The target was a histidine phosphatase family protein from Bacteroidota.

Target sequence: MKSLYIIRHAKSSWEYSELHDLERPLTDRGKRDAVIMGTLLRKQNVHPGIVISSPALRAISTCRIICDEIGYDKSRIEINTSLYFKDVEEILAVIHSRGSRHDDMFLFGHNPNFSNLAHTFSPEFDEIIPTCGIVCIRFEAESWGLAEAGSGKLEYFDMPKNYR

Starting nanobody, numbered sequentially along the chain: QVQLVESGGGLVQTGDSLRLSCAASGRTFIDYDMGWFRQAPGKERELVAAIDNLGKETYYADFAKGRFTISRDNAKNMLYLRMSSLKPEDTAVYYCAAIDEDEDDLDPEAFEYWGQGTQVTVSS

This is the structural model for those sequences.
């Protein structure tokens, strides 16, 4: 059984017009939302084996806050450019490159690809993931290489506004 | 569903000031970040300014900085754009637009609700 957690980055600031898009930081609201969702995951006793983030500061920052809440060693966070505005197929390749050792995977990235990825795995998911929203998809698969399109079951979809 | 109605456009002369208004109805205004866009004839629609749902963060396109001010009144469900030192190149249809405050994108494609626009014409 494999569980994929698709996590969109939290709210980021517009004020950095001279900064590269990669460098836009979280807002104070974004940071609070990441703590809320990290607390939720901690209460669910979720312990991922694989955590992968887009290189964008807003994604890495969301990832680090959630990892702090759940007690995940931040030095183990993997950064992968395929999660930064590539296509869904490149994200699939990242997921499929993993083996059998770890059952839980966290991805931190961006729309539209993350909403599209969730729909690709579980066609019953027909929503747009809001900032810091979490989609959990389960696969009856022994390895990540076998997590096929259309084969995922939507376990839940949650977001910060449910808790503020 | 949100309905957006712009007003306050018109014909003005170079150097004049003008205030655009956008009245929002339907769903709760506080749930939306807001933007002003403009479209000149033969050009693509471009972001002028944006303001978050609480009015605490704003964004201005380079051409608007120092001349235009975006503001909102959440009690009245109103969005405003005060434009000063107007130039002929500011001539365009100006649109009010709304995006869910849980979104993070300022691209026009991300904005969910749009007004019909109000014409601003700046003569020499």
């Amino acid at each position: 059984m494999k569980s994929l957690y698709i996590i969109r980055h939290a709210k980021s600031s517009w004020e950095y017009s001279e900064l590269h898009d990669l460098e836009r930081p979280l807002t104070d609201r974004g940071k609070r939302d990441a703590v809320i969702m990290g607390t939720l995951l901690r209460k669910q006793n979720v312990h991922p084996g694989i955590v992968i983030s887009s290189p964008a500061l807003r994604a890495i920052s969301t990832c680090r806050i959630i990892c702090d809440e759940i007690g995940y060693d931040k030095s183990r966070i993997e950064i992968n450019t395929s999660l930064y505005f590539k296509d869904v197929e490149e994200i699939l390749a990242v997921i499929h490159s993993r083996g059998s050792r770890h059952d839980d995977m966290f991805l931190f990235g961006h729309n539209p690809n993350f909403s599209n990825l969730a729909h690709t795995f579980s066609p019953e998911f027909d929503e747009i993931i809001p900032t810091c929203g979490i989609v959990c998809i389960r696969f009856e698969a022994e390895s990540w290489g076998l997590a096929e399109a259309g084969s995922g079951k939507l376990e839940y979809f949650d977001m910060p506004k449910n808790y503020r | 569903q949100v309905q957006l109605v712009e007003s306050g456009g018109g014909l003005v002369q170079t150097g004049d000031s003008l205030r655009l208004s956008c009245a929002a109805s339907g769903r709760t205004f506080i749930d939306y970040d807001m933007g002003w866009f403009r479209q000149a004839p033969g050009k693509e629609r471009e972001l002028v300014a944006a303001i978050d749902n609480l009015g605490k963060e704003t964004y201005y396109a380079d051409f608007a900085k120092g001349r235009f001010t975006i503001s909102r009144d959440n009690a009245k469900n109103m969005l405003y754009l005060r434009m000063s030192s107007l130039k002929p190149e500011d001539t365009a249809v100006y649109y009010c637009a709304a995006i869910d405050e849980d979104e993070d994108d300022l691209d026009p494609e991300a904005f969910e609700y749009w007004g019909q626009g109000t014409q601003v014409t700046v003569s020499s």

All structures and changes in binding were computed, and none was checked by experiment.

The first variant, D33L+I51L+D52Y+D102S, scored far below the starting nanobody, which served as the reference. The mutations removed the charges pairing binder D33 with target K11, and binder D102 with target K161 and R164. They also altered binder I51 and D52, beside target W14. The lost salt bridges may have mattered, but no reliable pose emerged to confirm this.

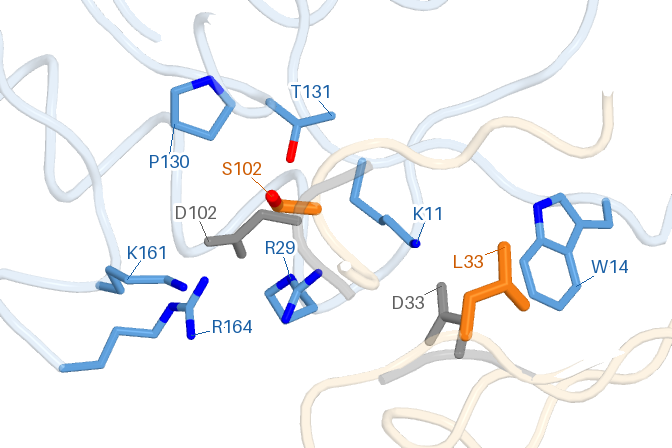
D102S and D33L are laid onto the reference pose near target K11, W14, K161 and R164, with old side chains gray, new ones orange and target residues blue. Dashes in these pictures mark polar contacts in a single prediction; the description keeps to bonds found in a majority of the models.

Y59L+D102N+E103R+D104N was predicted to weaken binding greatly and gave no dependable structure. It stripped three consecutive acids from CDR3 and took an aromatic neighbor away from target W14. Binder E103 had paired with target R8, so arginine there plausibly turned attraction into repulsion.

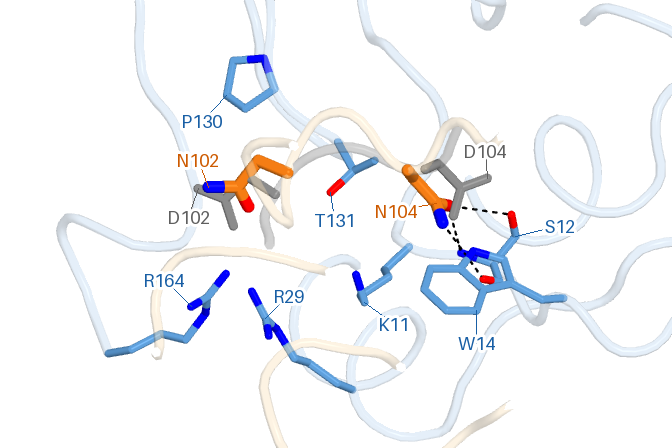
D104N and D102N are shown with target K11, S12, T131 and R164.

With E101L+D102Q, predicted binding was weaker. Binder L101 rested against target R29 but lacked the glutamate's salt bridges to R29 and R164 and its backbone hydrogen bonds. Binder Q102 kept the backbone bonds to target T131 while losing the charge pairs with K161 and R164. New links from binder D33 and N53 to target R29 apparently did not compensate.

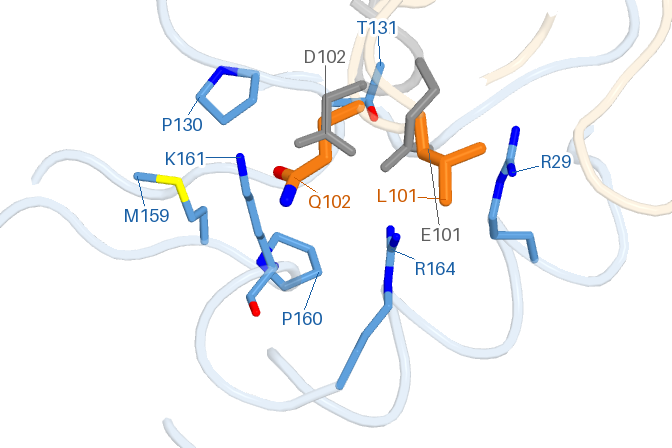
D102Q and E101L appear beside target R29, T131, K161 and R164.

E57H+D102T+D104Y was expected to reduce affinity sharply. Binder E57 had hydrogen-bonded to target S13 and W14, while binder D104 sat among target H9, S12 and T131, bonding to S12 and pairing with R24. A bulky tyrosine probably suited that polar niche poorly, although the variant could not be placed reliably and no mutation was tested alone.

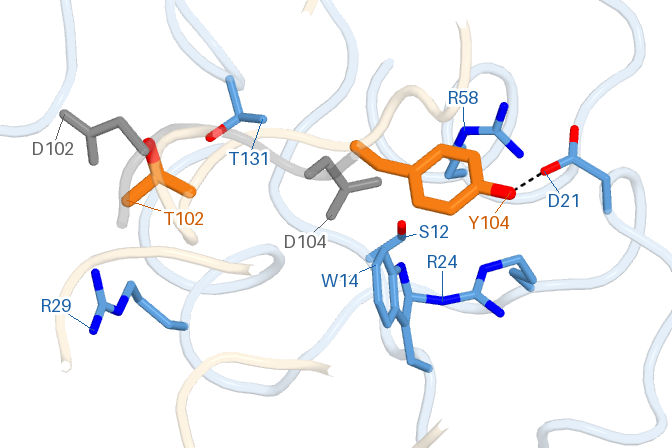
D104Y and D102T are drawn with target S12, R24, R29 and T131.

E57Q+D102Y was predicted to strengthen binding and became the reference. Binder Q57 lost a hydrogen bond to target S13 but kept the one to the W14 backbone. Binder Y102 exchanged its predecessor's salt bridges for packing against target R29, P160 and K161, with its backbone still bonded to T131. An aromatic ring can lie against proline and the hydrocarbon stems of basic side chains, which may explain the gain, though both mutations could have contributed. Binder D31 also picked up a salt bridge to target R164.

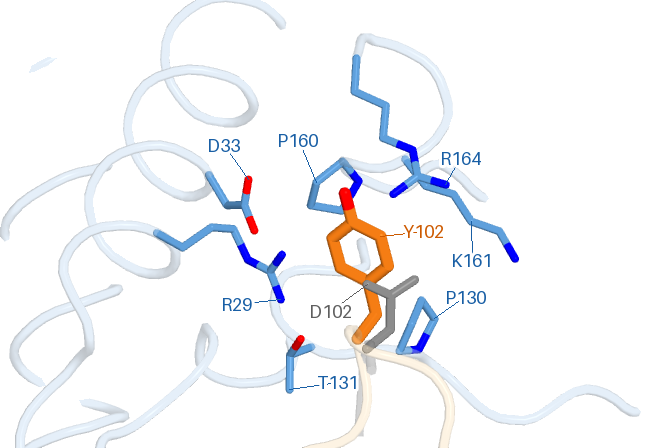
D102Y is shown among target R29, T131, P160 and K161.

Against this new reference, D100K+L106D had much weaker predicted binding and no trustworthy pose. Binder D100 had only grazed target K161, but lysine would bring like charges together. Binder L106 had lain against target W14, whose indole ring is generally a poor partner for aspartate.

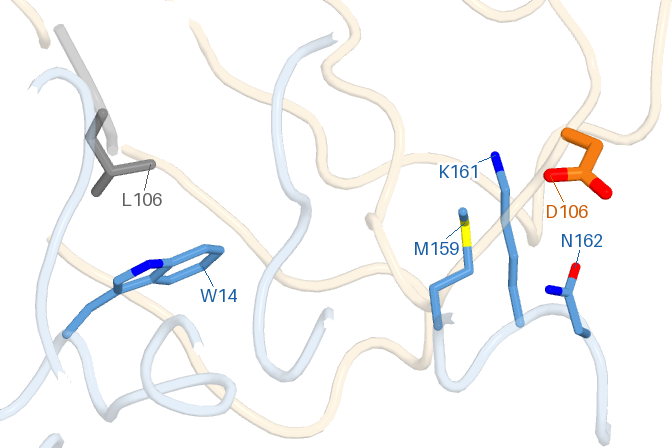
L106D is overlaid on the reference pose with target W14, M159, K161 and N162.

D33E+Y102H+E103N+L106I scored far below the reference. Binder E103 lost the charge that paired with target R8, and position 102 received a smaller, more polar ring. The two conservative mutations reshaped side chains touching target W14. With the binding geometry unresolved, their effects could not be separated.

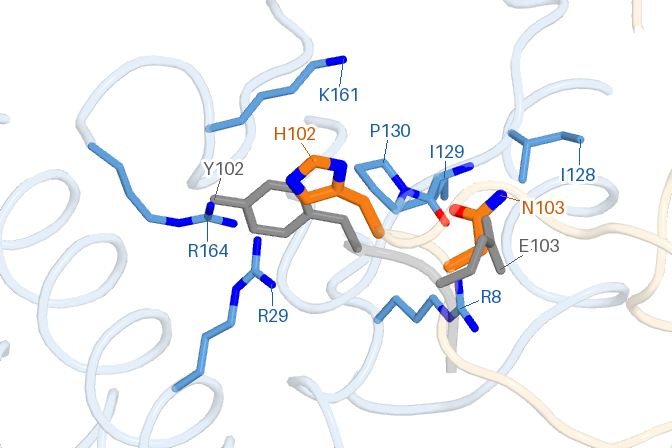
Y102H and E103N appear with target R8, R29, P130 and K161.

Predicted binding was far weaker for I51F+Q57L+D100A+E101W, which yielded no convincing complex. Leucine at binder position 57 had no polar group to offer the backbone of target W14, and tryptophan at 101 put bulk where glutamate had paired with target R29 and R164. Binder I51 and D100 had made only marginal contact, though they might have supported the loops.

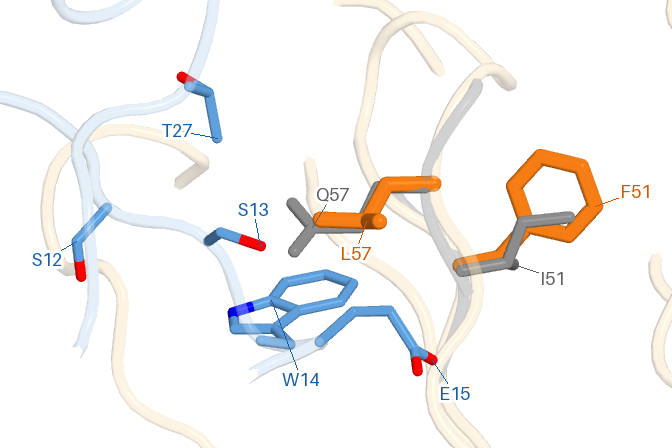
Q57L and I51F are superimposed on the reference pose near target S13, W14 and E15.

D52S+E101D was expected to reduce affinity substantially. Both mutations shortened binder side chains, one against target W14 and the other reaching target R29 and R164. Aspartate preserves glutamate's charge but changes its reach and backbone preferences. No reliable pose showed which mutation mattered.

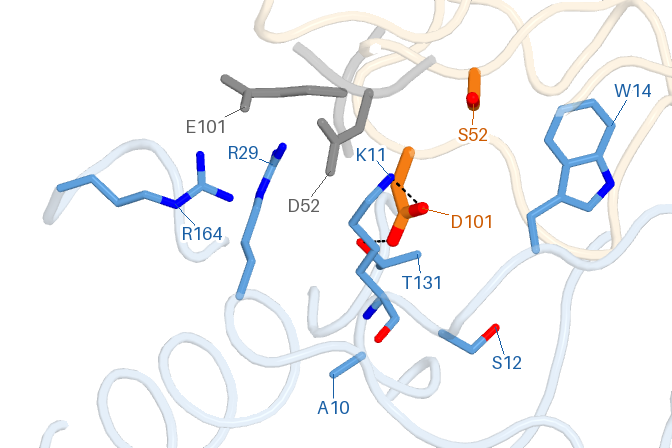
E101D and D52S are shown with target K11, W14, R29 and R164.

I51M+Y59F+D104I+L106R was predicted to weaken binding severely, leaving the pose uncertain. Isoleucine could not reproduce the side-chain bonds from binder D104 to target S12 and R24, while arginine replaced a hydrophobic neighbor of target W14. Either mismatch could have contributed, as could the milder CDR2 mutations.

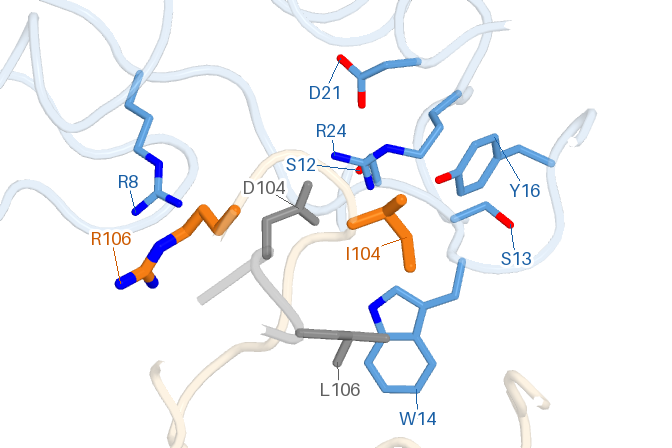
D104I and L106R are laid onto the reference pose beside target S12, W14 and R24.

T28D+E101A+A110F scored above the reference, and all three mutations were carried forward. Binder A101 gave up the salt bridges to target R29 and R164 but retained backbone hydrogen bonds to K11 and R29, which L101 had lost. The charge at 101 was therefore dispensable here, and the backbone's placement may have mattered more. Binder D28 brushed target R164, and binder F110 made no lasting contact, so the contacts did not clearly explain the gain.

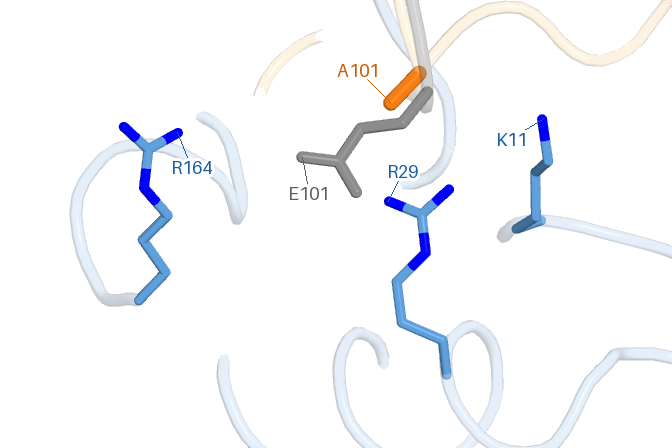
E101A is drawn with target K11, R29 and R164.

For D28T+Q57S+Y102D+E112K, predicted binding was much weaker. Back at binder position 102, aspartate formed salt bridges with target R29 and R164 and kept the T131 bonds, but the tyrosine's packing against R29, P130, P160 and K161 vanished. Binder S57 scarcely reached target W14, and binder D31 lost its bridge to target R164. Neither T28 nor K112 of the binder engaged the target. The new charge pairs apparently could not offset these losses.

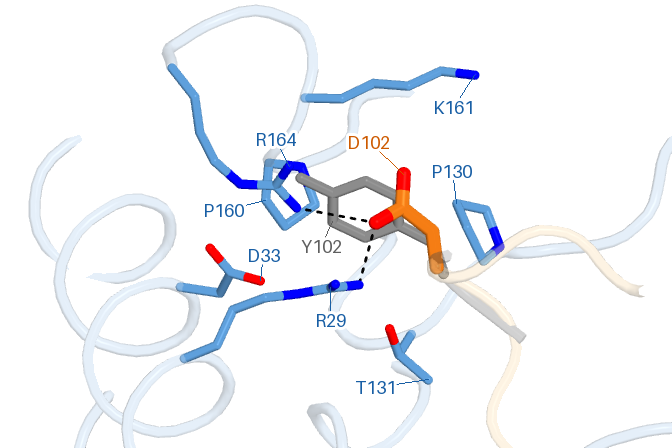
Y102D appears among target R29, P130, P160, K161 and R164.

D31Y+D33L+Y102S was expected to reduce affinity greatly. It removed the CDR1 acids that paired with target R164 and K11, together with the ring at binder position 102. Although no credible pose was obtained, losing several separate attachments offered a likely explanation.

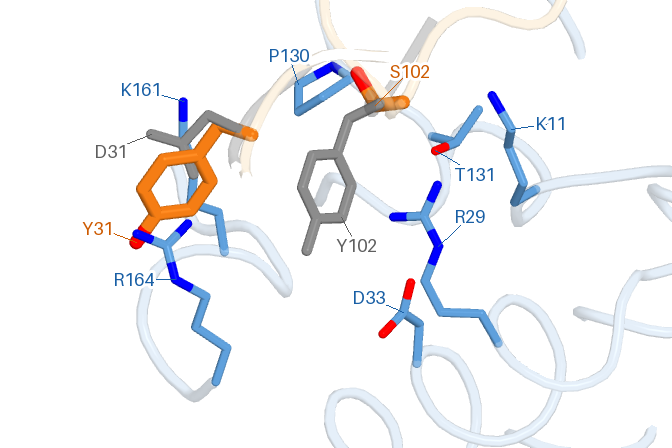
Y102S and D31Y are overlaid on the reference pose with target R29, P130, K161 and R164.

Y59F+D104S scored far below the reference and could not be positioned with confidence. Phenylalanine kept the binder's ring beside target W14, whereas serine could not replace the salt bridge from binder D104 to target R24. That made D104S the likelier cause, though the missing tyrosine hydroxyl could not be ruled out.

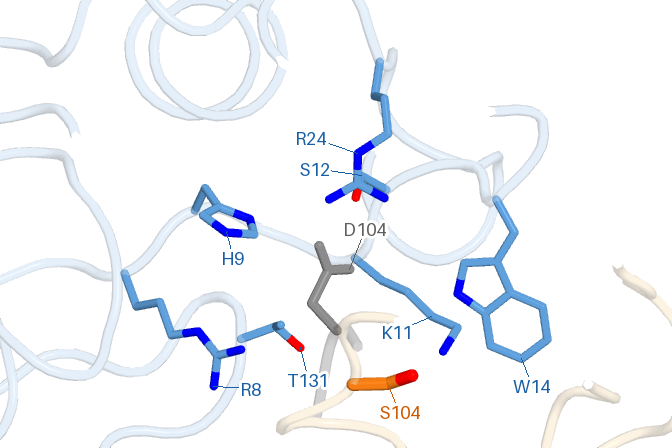
D104S is shown with target H9, S12, R24 and T131.

D33N+Y102W+E103W+L106N was predicted to weaken binding drastically. It neutralized the binder's partners for target K11 and R8, put two large rings side by side in CDR3, and made a contact with target W14 and Y16 polar. Lost attraction and crowding were both plausible, but the modelled complex was too uncertain to distinguish them.

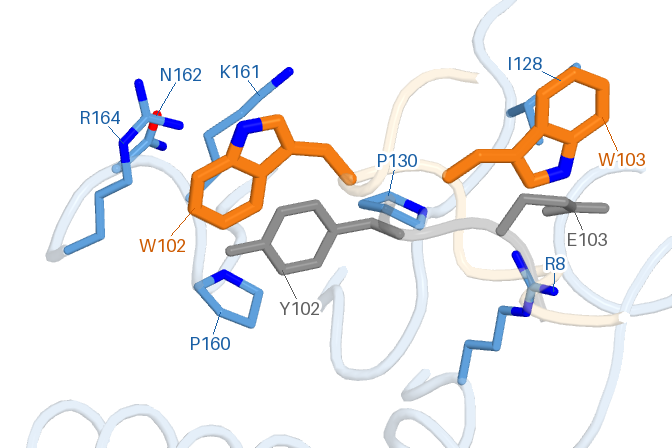
Y102W and E103W are superimposed on the reference pose near target R8, P130, P160 and K161.

N53D+L54R+D107Y+E112L was expected to enhance affinity and became the reference. Binder D53 turned a glancing contact with target R29 into a salt bridge, while binder R54 came close to target R164, a potentially repulsive pairing. Binder Y107 and L112 made no steady contact with the target. Elsewhere, binder D105 gained a salt bridge to target R24, and the backbone of binder D104 bonded to target W14. These additions may have outweighed the repulsion, but no single mutation could be credited.

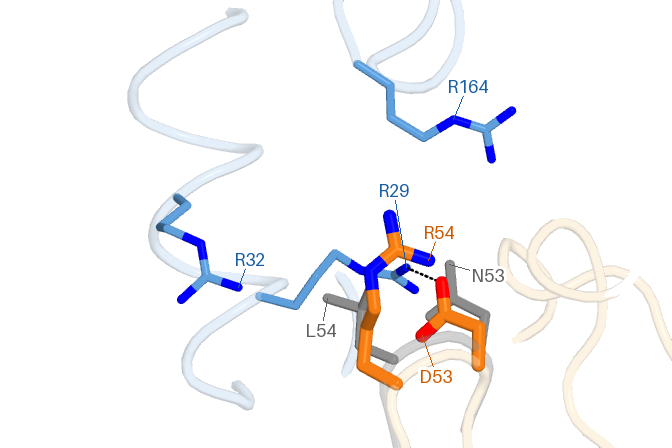
N53D and L54R appear with target R29, R32 and R164.

This variant was the best overall, with predicted binding far stronger than that of the starting nanobody. It carried T28D+N53D+L54R+E57Q+E101A+D102Y+D107Y+A110F+E112L, and its confidently modelled interface also included a salt bridge from framework K65 of the binder to target E18.

Final sequence: QVQLVESGGGLVQTGDSLRLSCAASGRDFIDYDMGWFRQAPGKERELVAAIDDRGKQTYYADFAKGRFTISRDNAKNMLYLRMSSLKPEDTAVYYCAAIDAYEDDLYPEFFLYWGQGTQVTVSS

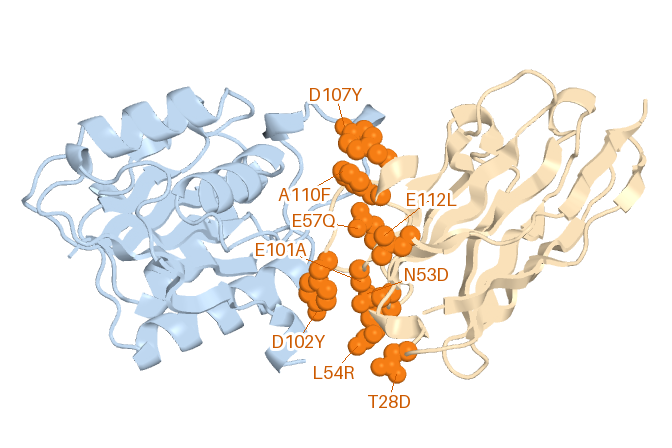
The whole final complex shows the target in pale blue and the binder in pale orange, with side chains that differ from the start as orange spheres.

The predictions favored binder acids facing the target's basic residues: D31 toward K161 and R164, D33 toward K11, D53 toward R29, E103 toward R8, and D104 and D105 toward R24. Not every position needed a charge, however. The best binder used a small alanine at 101 and a tyrosine at 102, preserving backbone bonds to target K11, R29 and T131 while adding aromatic packing. Around target W14, it kept its own D33, A50, D52, Y59 and hydrophobic L106, with Q57 long and polar enough to bond to the target backbone.

The predictions argued against replacing binder D33, E103, D104 or L106, or giving up Y102 once it was present. Every variant that did so scored far below its reference, although always alongside other mutations. Overall, they favored a binder that kept its acidic anchors and its close fit around target W14, and avoided bulky or positive replacements for those anchors.